# Redesigning a minibinder against a NUDIX hydrolase

The target is a NUDIX hydrolase from Actinomycetes: MTPSPATPVIDTHVILRDGDKVLLSQRGGPYGYGRWHAPSGKLDAGEPLTNGAARELSEETGVEVDPEHLRLVHVVHHKQDAQTERIGLFFLATTWKGEPVNREPEKCLDLRWWSVHELPEDIIAYPEAGLLGYLKGGEQLTEHGWS

The starting minibinder has 67 residues: QSLEEAFERFIRLFRELKRVFREYNASSDPAARRRLRRRKEELEREMEEIKNYLKRNGVDVDDYYYR

Co-folded model of the target and the binder:
């Protein structure tokens, strides 16, 4: 009885926040087509979490953030399916350089600021748990899809 | 159903999903929007089933779409 260590996919998410607005990306691929999520992506091997978060944000939007100014605000441990588990790290950024632009139009249908009081109804459930977990405050861990 | 047939069906469903999404965004009729949203959800469920089937058999559609 020697279970293997967990090997989840690690995703970094950046909640780019300007006052009461957050930046969301609308997915253009078959997973979650037309649904919204925070700019995010898979962590590369050998890459620190905040470097990965900053890199993905820059690649997707052109926004530059200093990794040292990213603040971890929520973690989602997501059971995606029988074969796939994910750990989503949600970082807050409130200062940055540049204006967001859609740099990946084949993967992203729209990039838009949304009021935290009027979020779209069609946010992908996994990143939604992280965003709402941050906005609610309190506990910083959500176990999503484990029942 | 062969893996090739399942993959081809996934592609066809995604094409239909995009069409439904465009119609939804172009419509202001609440009844049409409800019908289109239900159709979108149906397509998404079937696509997920096919994706899981393909993945169990060593075919990852994400590699095709996110290359």
């Amino acid at each position: 009885m020697t279970p293997s260590p967990a090997t989840p996919v690690i995703d970094t998410h950046v909640i780019l926040r300007d006052g009461d607005k957050v930046l969301l990306s609308q997915r253009g691929g078959p997973y979650g087509y037309g649904r919204w999520h925070a700019p995010s992506g898979k962590l590369d091997a050998g890459e620190p979490l905040t470097n990965g978060a900053a890199r993905e944000l820059s690649e997707e939007t052109g926004v530059e953030v200093d990794p040292e100014h990213l603040r971890l605000v929520h973690v989602v441990h997501h059971k995606q399916d029988a074969q796939t588990e994910r750990i989503g790290l949600f970082f807050l950024a409130t200062t940055w350089k540049g204006e967001p632009v859609n740099r990946e139009p084949e993967k992203c249908l729209d990039l838009r600021w949304w009021s935290v009081h009027e979020l779209p109804e069609d946010i992908i459930a996994y990143p939604e748990a992280g965003l709402l977990g941050y906005l609610k405050g309190g506990e910083q861990l959500t176990e999503h899809g484990w029942s | 159903q062969s893996l090739e047939e399942a993959f081809e069906r996934f592609i066809r469903l995604f094409r239909e999903l995009k069409r439904v999404f465009r119609e939804y965004n172009a419509s202001s009729d609440p009844a049409a929007r409800r019908r289109l949203r239900r159709r979108k959800e149906e397509l998404e469920r079937e696509m997920e089933e096919i994706k899981n089937y393909l993945k169990r058999n060593g075919v990852d559609v994400d590699d095709y779409y996110y290359r």

All structures and binding effects here are computed predictions, not measurements.

## 1. K18Y, M47F and Y65H

Binder Lys18, in helix 1, rests on target Tyr33. Binder Met47 (helix 2) and Tyr65 (helix 3) lie against target Pro30. Do K18Y, M47F and Y65H favour or disfavour complex formation?

Result: Strongly disfavoured in the prediction. The binder shifts, its Tyr18 reaching target Leu109 and its His65 moving to target Lys107. The likely cost is losing binder Glu44's salt bridge to target Arg35 and binder Lys55's hydrogen bond to target Thr84.

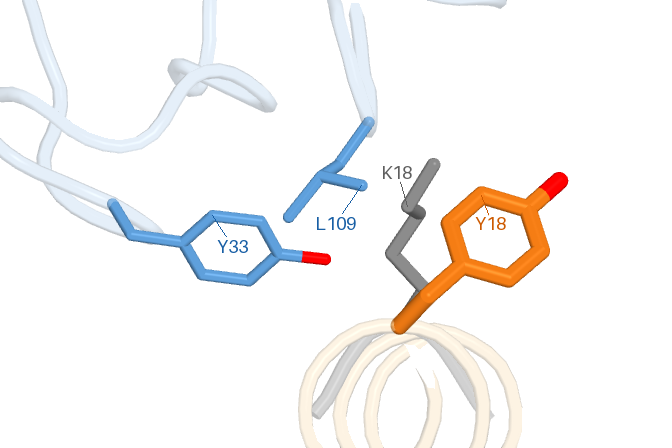
K18Y on the new pose, with the old side chain gray, the new one orange, and target Tyr33 and Leu109 blue. Each close-up shows one of several predicted models, with close polar atoms joined by dashes; the text counts only contacts that most of the models share.

## 2. F14N, K18Q and Y66F

In the starting binder, Phe14 covers target Gly29, Pro30 and Tyr33, sharing the last with Lys18. Binder Tyr66 hydrogen-bonds to target Arg27. What do F14N, K18Q and Y66F do to affinity?

Result: They sharply lower predicted affinity. No reliable binding arrangement emerges, perhaps because a small, polar asparagine cannot cover the target loop as phenylalanine does.

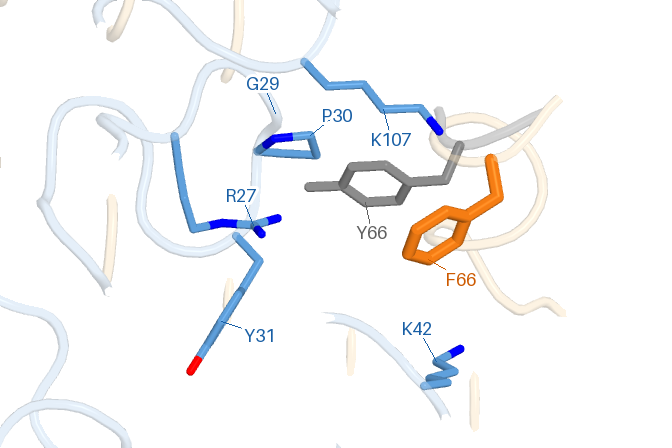
Y66F overlaid on the earlier pose, near target Arg27, Gly29, Pro30 and Lys107.

## 3. F21M, E44Y and N52Y

Binder Phe21 sits against target Tyr33 and Gly34, while Glu44 pairs with target Arg35 and Asn52 grazes target Asp81. Is the F21M, E44Y, N52Y variant predicted to be the better binder?

Result: No, predicted worse. Met21 keeps the same partners, both tyrosines hydrogen-bond to the target backbone, and new salt bridges form. However, binder Met47 leaves target Pro30 and Tyr66 loses its bond to target Arg27. Those losses, with Glu44's pairing, may outweigh the gains.

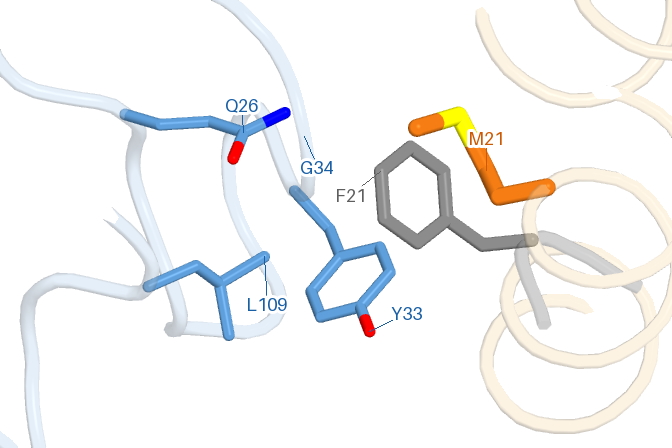
F21M beside target Gln26, Tyr33, Gly34 and Leu109.

## 4. K51R, N52Q and R67Q

On binder helix 2, Lys51 brushes target Tyr31 and Asn52 brushes target Asp81. The binder's terminal Arg67 has no lasting partner. Are K51R, N52Q and R67Q likely to strengthen binding?

Result: Yes, predicted binding improves, and this becomes the best design so far. Gln52 settles against target Asp81, while Arg51 only skims that region. Binder Phe21 also reaches target Leu109, and Lys55 reaches target Gln83. Glutamine's extra length may help, though no replacement is tested alone.

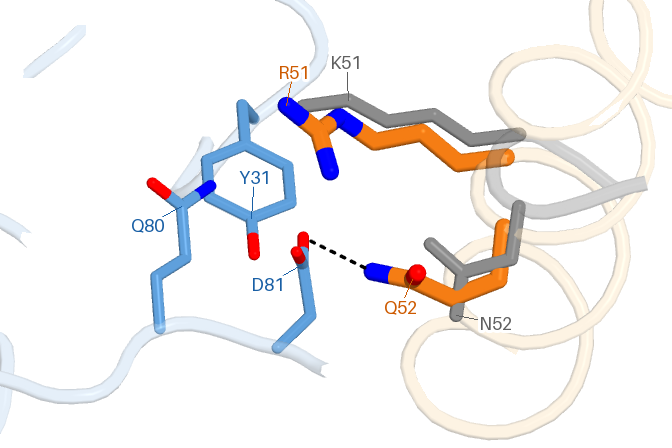
K51R and N52Q near target Tyr31, Gln80 and Asp81.

## 5. M47L, Q52A and Y66E

In the updated binder, Met47 touches target Pro30, Gln52 target Asp81, and Tyr66 target Lys107. Does the M47L, Q52A, Y66E variant retain less affinity than the best design so far?

Result: Yes, it is predicted to retain less. Leu47 and Ala52 make no stable contact, and Glu66 only grazes target Lys42 and Lys107. The shorter side chains probably give up packing without earning a salt bridge in return.

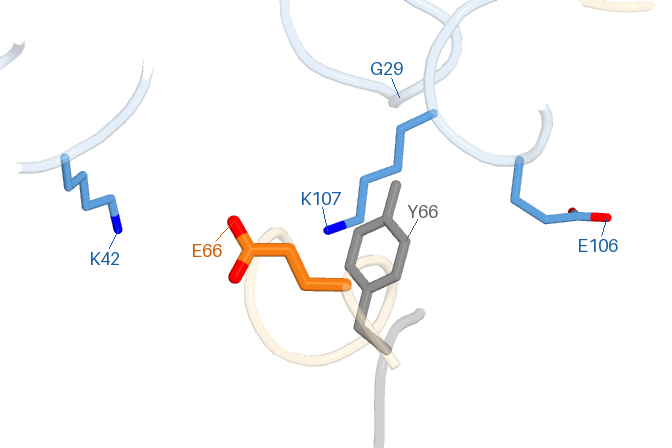
Y66E with target Gly29, Lys42, Glu106 and Lys107.

## 6. F10D, F14I and F21L

Binder Phe10, Phe14 and Phe21 form an aromatic stripe along helix 1, together covering target Gly29, Pro30, Tyr33, Gly34 and Leu109. Is complex formation favoured or disfavoured by F10D, F14I and F21L?

Result: Heavily disfavoured, according to the model, which cannot place the binder with confidence. Glycine and proline offer surfaces that suit flat rings, so removing the whole stripe plausibly leaves too little to anchor the helix.

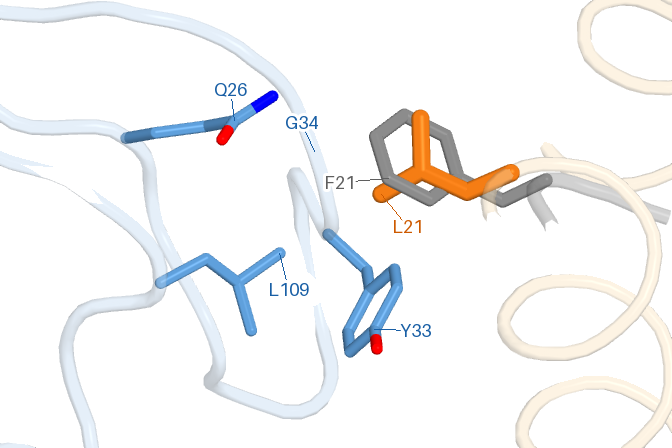
F21L near target Gln26, Tyr33, Gly34 and Leu109.

## 7. E23A, I50L and Y66F

Binder Glu23 and Ile50 have no regular target partners, while Tyr66 leans on target Lys107. What happens to affinity with E23A, I50L and Y66F?

Result: Predicted affinity is about unchanged, and the replacements are not kept. None of the new residues holds a contact. Binder Tyr65 trades target Pro30 for target Gly29 and Lys107, possibly making up for its neighbour.

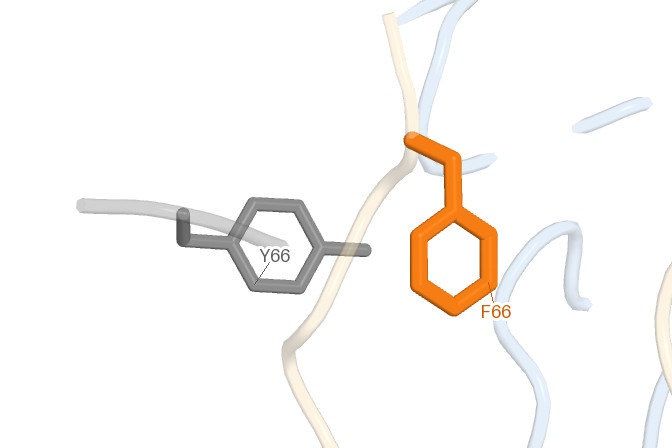
Y66F on the new pose, with no target residue close enough to draw.

## 8. F10L, E41L and Y66F

Binder Phe10 lies on target Pro30, Glu41 has no consistent contact, and Tyr66 meets target Lys107. Is the F10L, E41L, Y66F variant predicted to bind better?

Result: Yes, predicted far better, making it the best design so far. Phe66 now nestles against target Tyr31 and Gln80, and binder Lys55 presses on target Asp81. Leu10 loses contact and Leu41 just reaches target Arg35. Dropping the hydroxyl may suit the ring's new location, but variant 7 carries Y66F without benefit, so the accompanying replacements seem to matter.

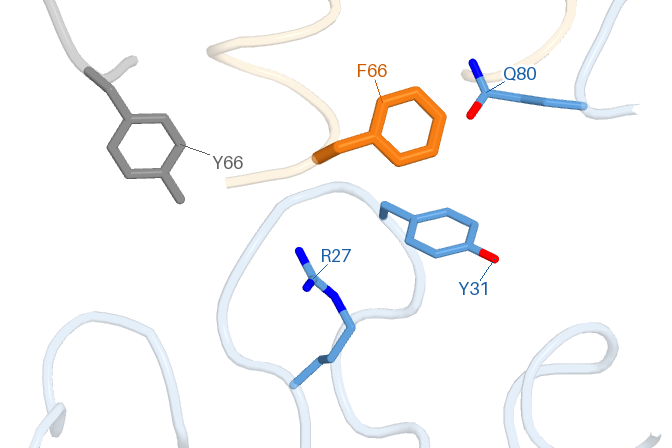
Y66F on the new pose, beside target Arg27, Tyr31 and Gln80.

## 9. K18Y, R37H and Y65W

In this new binder, Lys18 touches target Tyr33 and Arg37 forms a salt bridge with target Asp122. Binder Tyr65 lies across target Pro30 and Tyr31, bonding backbone to backbone with the latter. Are K18Y, R37H and Y65W likely to strengthen binding?

Result: No, they are expected to weaken it greatly. Tyr18 and Trp65 preserve the old contacts, but His37 loses the salt bridge. That may contribute, although the contacts hardly explain so large a drop.

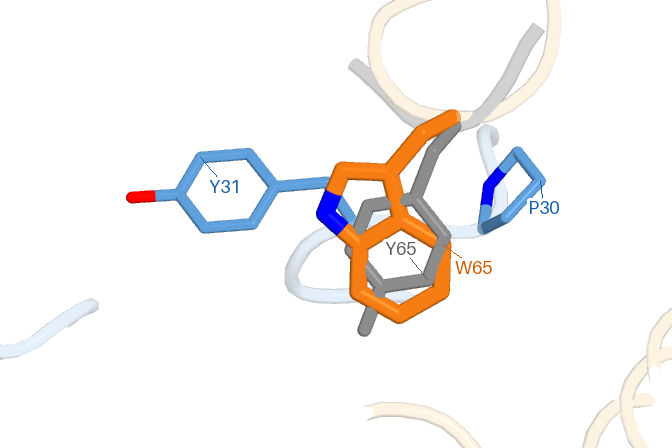
Y65W against target Pro30 and Tyr31.

## 10. R51N, Q52K and K55Y

Binder Arg51 and Lys55 both form salt bridges with target Asp81, which Gln52 lightly touches. Lys55 also hydrogen-bonds to target Gln83 and Thr84. Does the R51N, Q52K, K55Y variant retain less affinity?

Result: Yes, its computed affinity is lower. Tyr55 moves to target Gln80, while Asn51 and Lys52 make only glancing contacts. The binder shifts and its Arg56 picks up target Asp81, apparently a poor substitute for the original polar network.

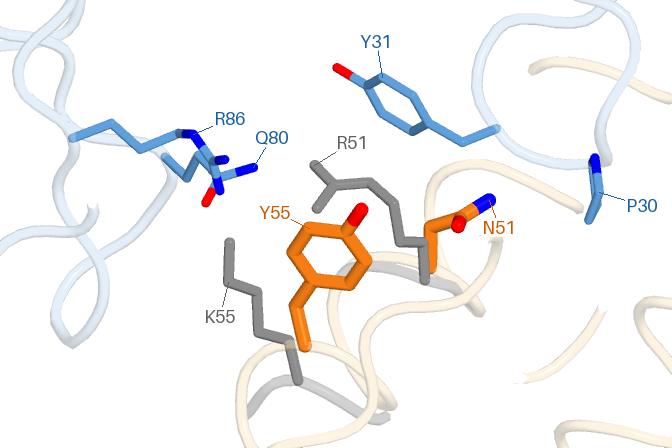
K55Y and R51N on the new pose, near target Pro30, Tyr31, Gln80 and Arg86.

## 11. M47F, K55D and F66W

Binder Met47 rests on target Pro30, Lys55 pairs with target Asp81, and Phe66 meets target Tyr31 and Gln80. Do M47F, K55D and F66W favour or disfavour the complex?

Result: Disfavoured in the model. Phe47 adds contact with target Tyr31, and Trp66 relocates to target Gly29, Glu106 and Lys107. Asp55 still bonds to target Thr84 but puts a negative charge beside target Asp81, making repulsion a likely contributor.

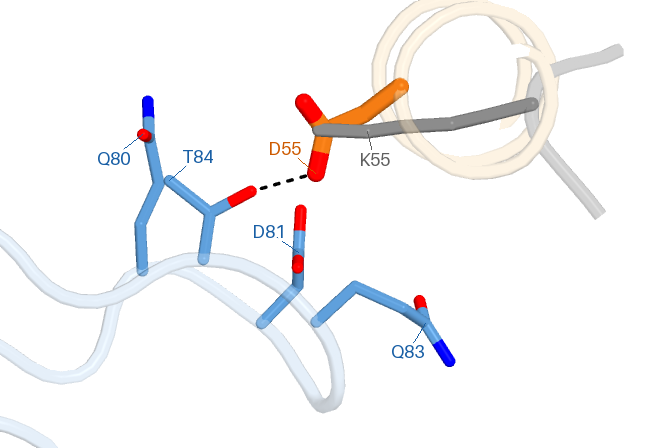
K55D among target Gln80, Asp81, Gln83 and Thr84.

## 12. F14S, Y65V and F66W

The binder rings Phe14, Tyr65 and Phe66 together cover target Gly29, Pro30, Tyr31 and Tyr33. What do F14S, Y65V and F66W do to affinity?

Result: They lower it substantially in the prediction. Ser14 and Val65 scarcely reach target Pro30. Trp66 lies on target Pro30 and Tyr31 and makes a backbone hydrogen bond with target Arg27, but one larger ring seemingly cannot replace those removed.

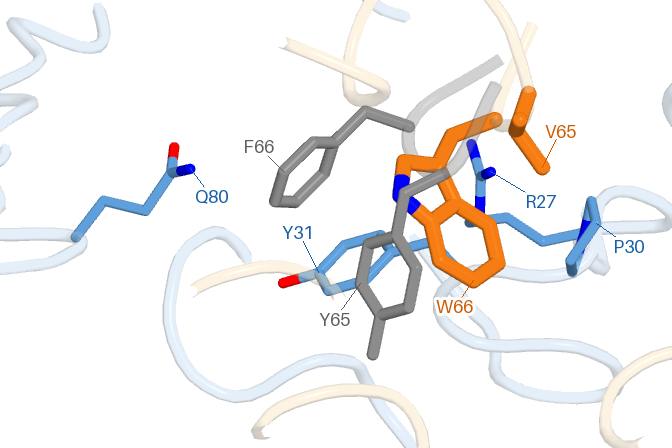
F66W and Y65V with target Arg27, Pro30, Tyr31 and Gln80.

## 13. F14V, L17F and D63W

Binder Phe14 and Leu17 share target Tyr33, while Asp63 skims target Lys42. Is the F14V, L17F, D63W variant predicted to be the better binder?

Result: No, predicted far worse. The binder docks differently, with Val14 touching only target Pro30, Phe17 on target Tyr33, and Trp63 on target Pro30 and Tyr31. Adding rings elsewhere does not appear to make up for losing Phe14.

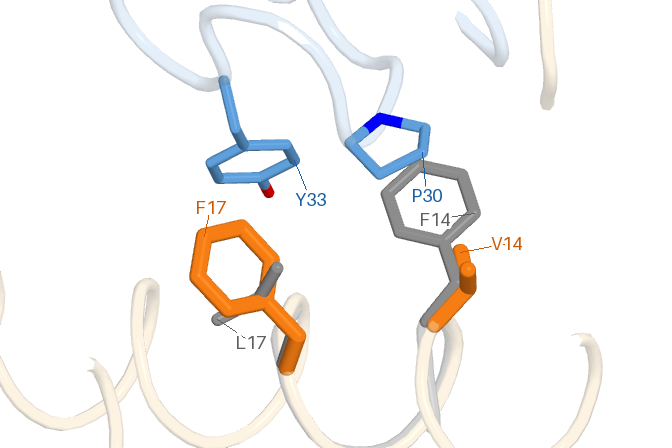
F14V and L17F on the new pose, beside target Pro30 and Tyr33.

## 14. K40I, E44A and K55L

On binder helix 2, Lys40 hydrogen-bonds to the backbone of target Tyr33, close to the like charge of target Arg35. Binder Glu44 pairs with that arginine, and Lys55 with target Asp81. Are K40I, E44A and K55L likely to strengthen binding?

Result: No, modelled binding is much weaker. The binder shifts, Ile40 and Ala44 disengage, and Leu55 merely brushes target Asp81 and Thr84. Any relief from repulsion is probably outweighed by losing bonds that nonpolar side chains cannot make.

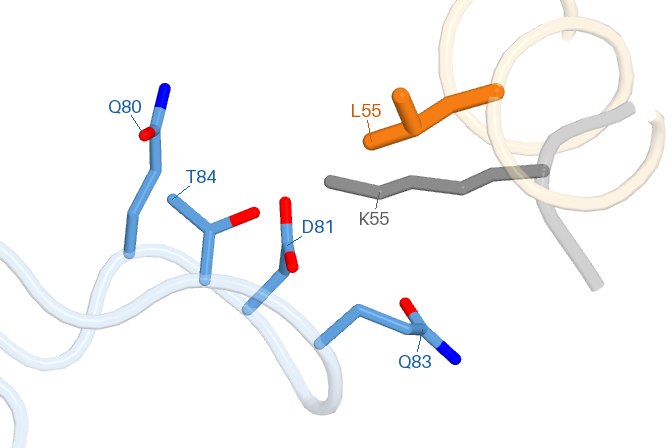
K55L near target Gln80, Asp81, Gln83 and Thr84.

## 15. K18W, L41Q and Y65V

Binder Lys18 lies along target Tyr33, Leu41 grazes target Arg35, and Tyr65 covers target Pro30 and Tyr31. Does the K18W, L41Q, Y65V variant retain less affinity than the best design so far?

Result: Yes, far less is predicted. With no trustworthy structure, the cause is uncertain, though extra bulk at binder position 18 and the missing ring at 65 are plausible culprits.

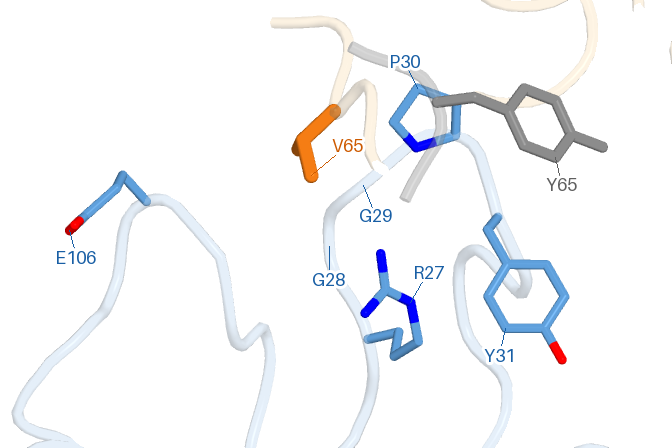
Y65V overlaid on the earlier pose, near target Arg27 through Tyr31 and Glu106.

## 16. F21H, Y65I and Q67D

Binder Phe21 contacts target Tyr33 and Gly34. Binder Tyr65 and Gln67 both touch target Pro30, and Gln67 makes a backbone hydrogen bond with target Arg27. Is complex formation favoured or disfavoured by F21H, Y65I and Q67D?

Result: It is predicted to be disfavoured. His21 keeps its partners, Ile65 holds target Tyr31, and Asp67 gains a salt bridge to target Lys107. Both Ile65 and Asp67 leave target Pro30, which may cost more than the new bridge returns.

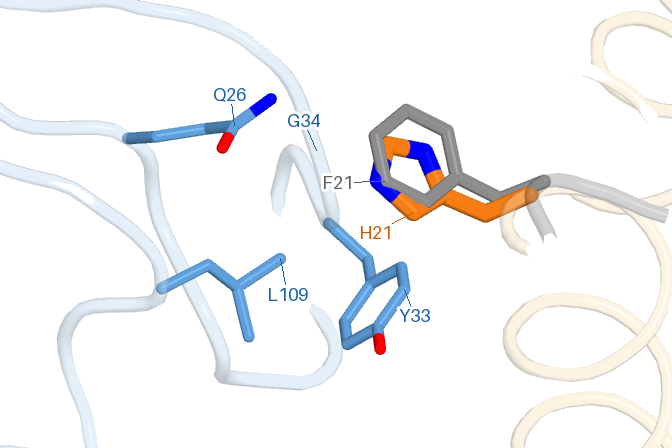
F21H beside target Gln26, Tyr33, Gly34 and Leu109.

## 17. F14R, E44D and Y65H

Binder Phe14 and Tyr65 both sit against target Pro30, and Glu44 pairs with target Arg35. What do F14R, E44D and Y65H do to affinity?

Result: They greatly lower computed affinity. The binder adopts another orientation, with Asp44 and His65 disengaged and Arg14 near the like charge of target Arg112. A charged side chain probably fits poorly on the uncharged patch that Phe14 covers.

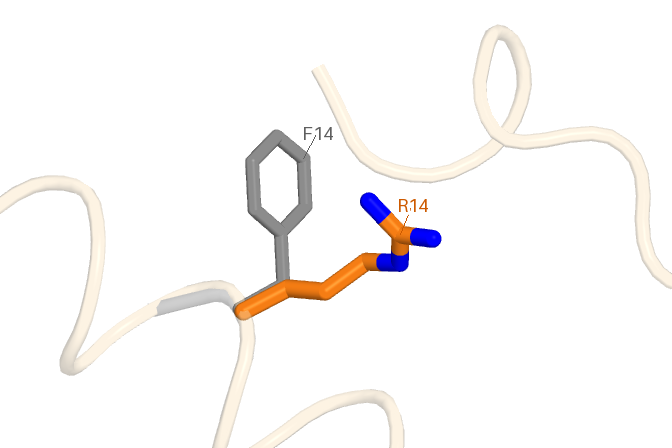
F14R on the new pose, with no target residue near enough to draw.

## What this target wants from a binder

The best design overall is variant 8, which carries F10L, E41L, K51R, N52Q, Y66F and R67Q. It is predicted to bind far better than the starting design, with a confidently modelled interface.

Its sequence is: QSLEEAFERLIRLFRELKRVFREYNASSDPAARRRLRRRKLELEREMEEIRQYLKRNGVDVDDYYFQ

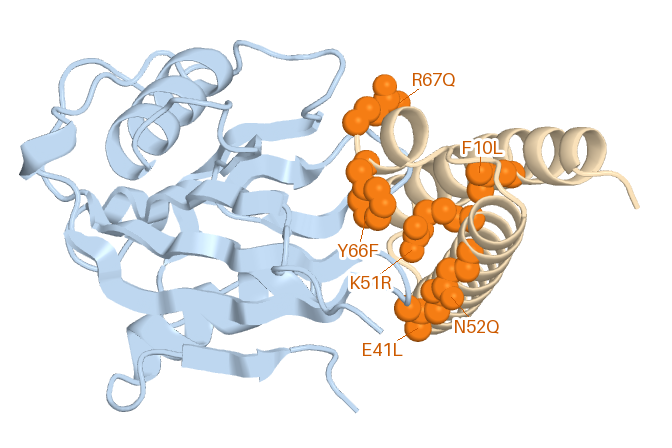
The final complex, with the target pale blue, the binder pale orange, and side chains that differ from the start as orange spheres.

The predictions favour mostly aromatic and hydrophobic cover over the target stretch from Gly29 to Gly34. Binder Phe14, Leu17, Lys18 and Phe21 surround target Tyr33, while Met47, Tyr64 and Tyr65 join Phe14 on target Pro30. Binder Phe66 meets target Tyr31 and Gln80 when accompanied by Leu10 and Leu41.

Along binder helix 2, they favour long, complementary charged side chains: Arg37 for target Asp122, Glu44 for target Arg35, and Arg51 and Lys55 for target Asp81.

They argue against removing the binder's rings at 14, 21 or 65, putting a bulky ring at 18, or giving up the charges at 44 and 55. Since every variant combines replacements, these preferences are inferred from recurring patterns, with Phe14 the clearest: every variant that replaces it is predicted to bind far worse.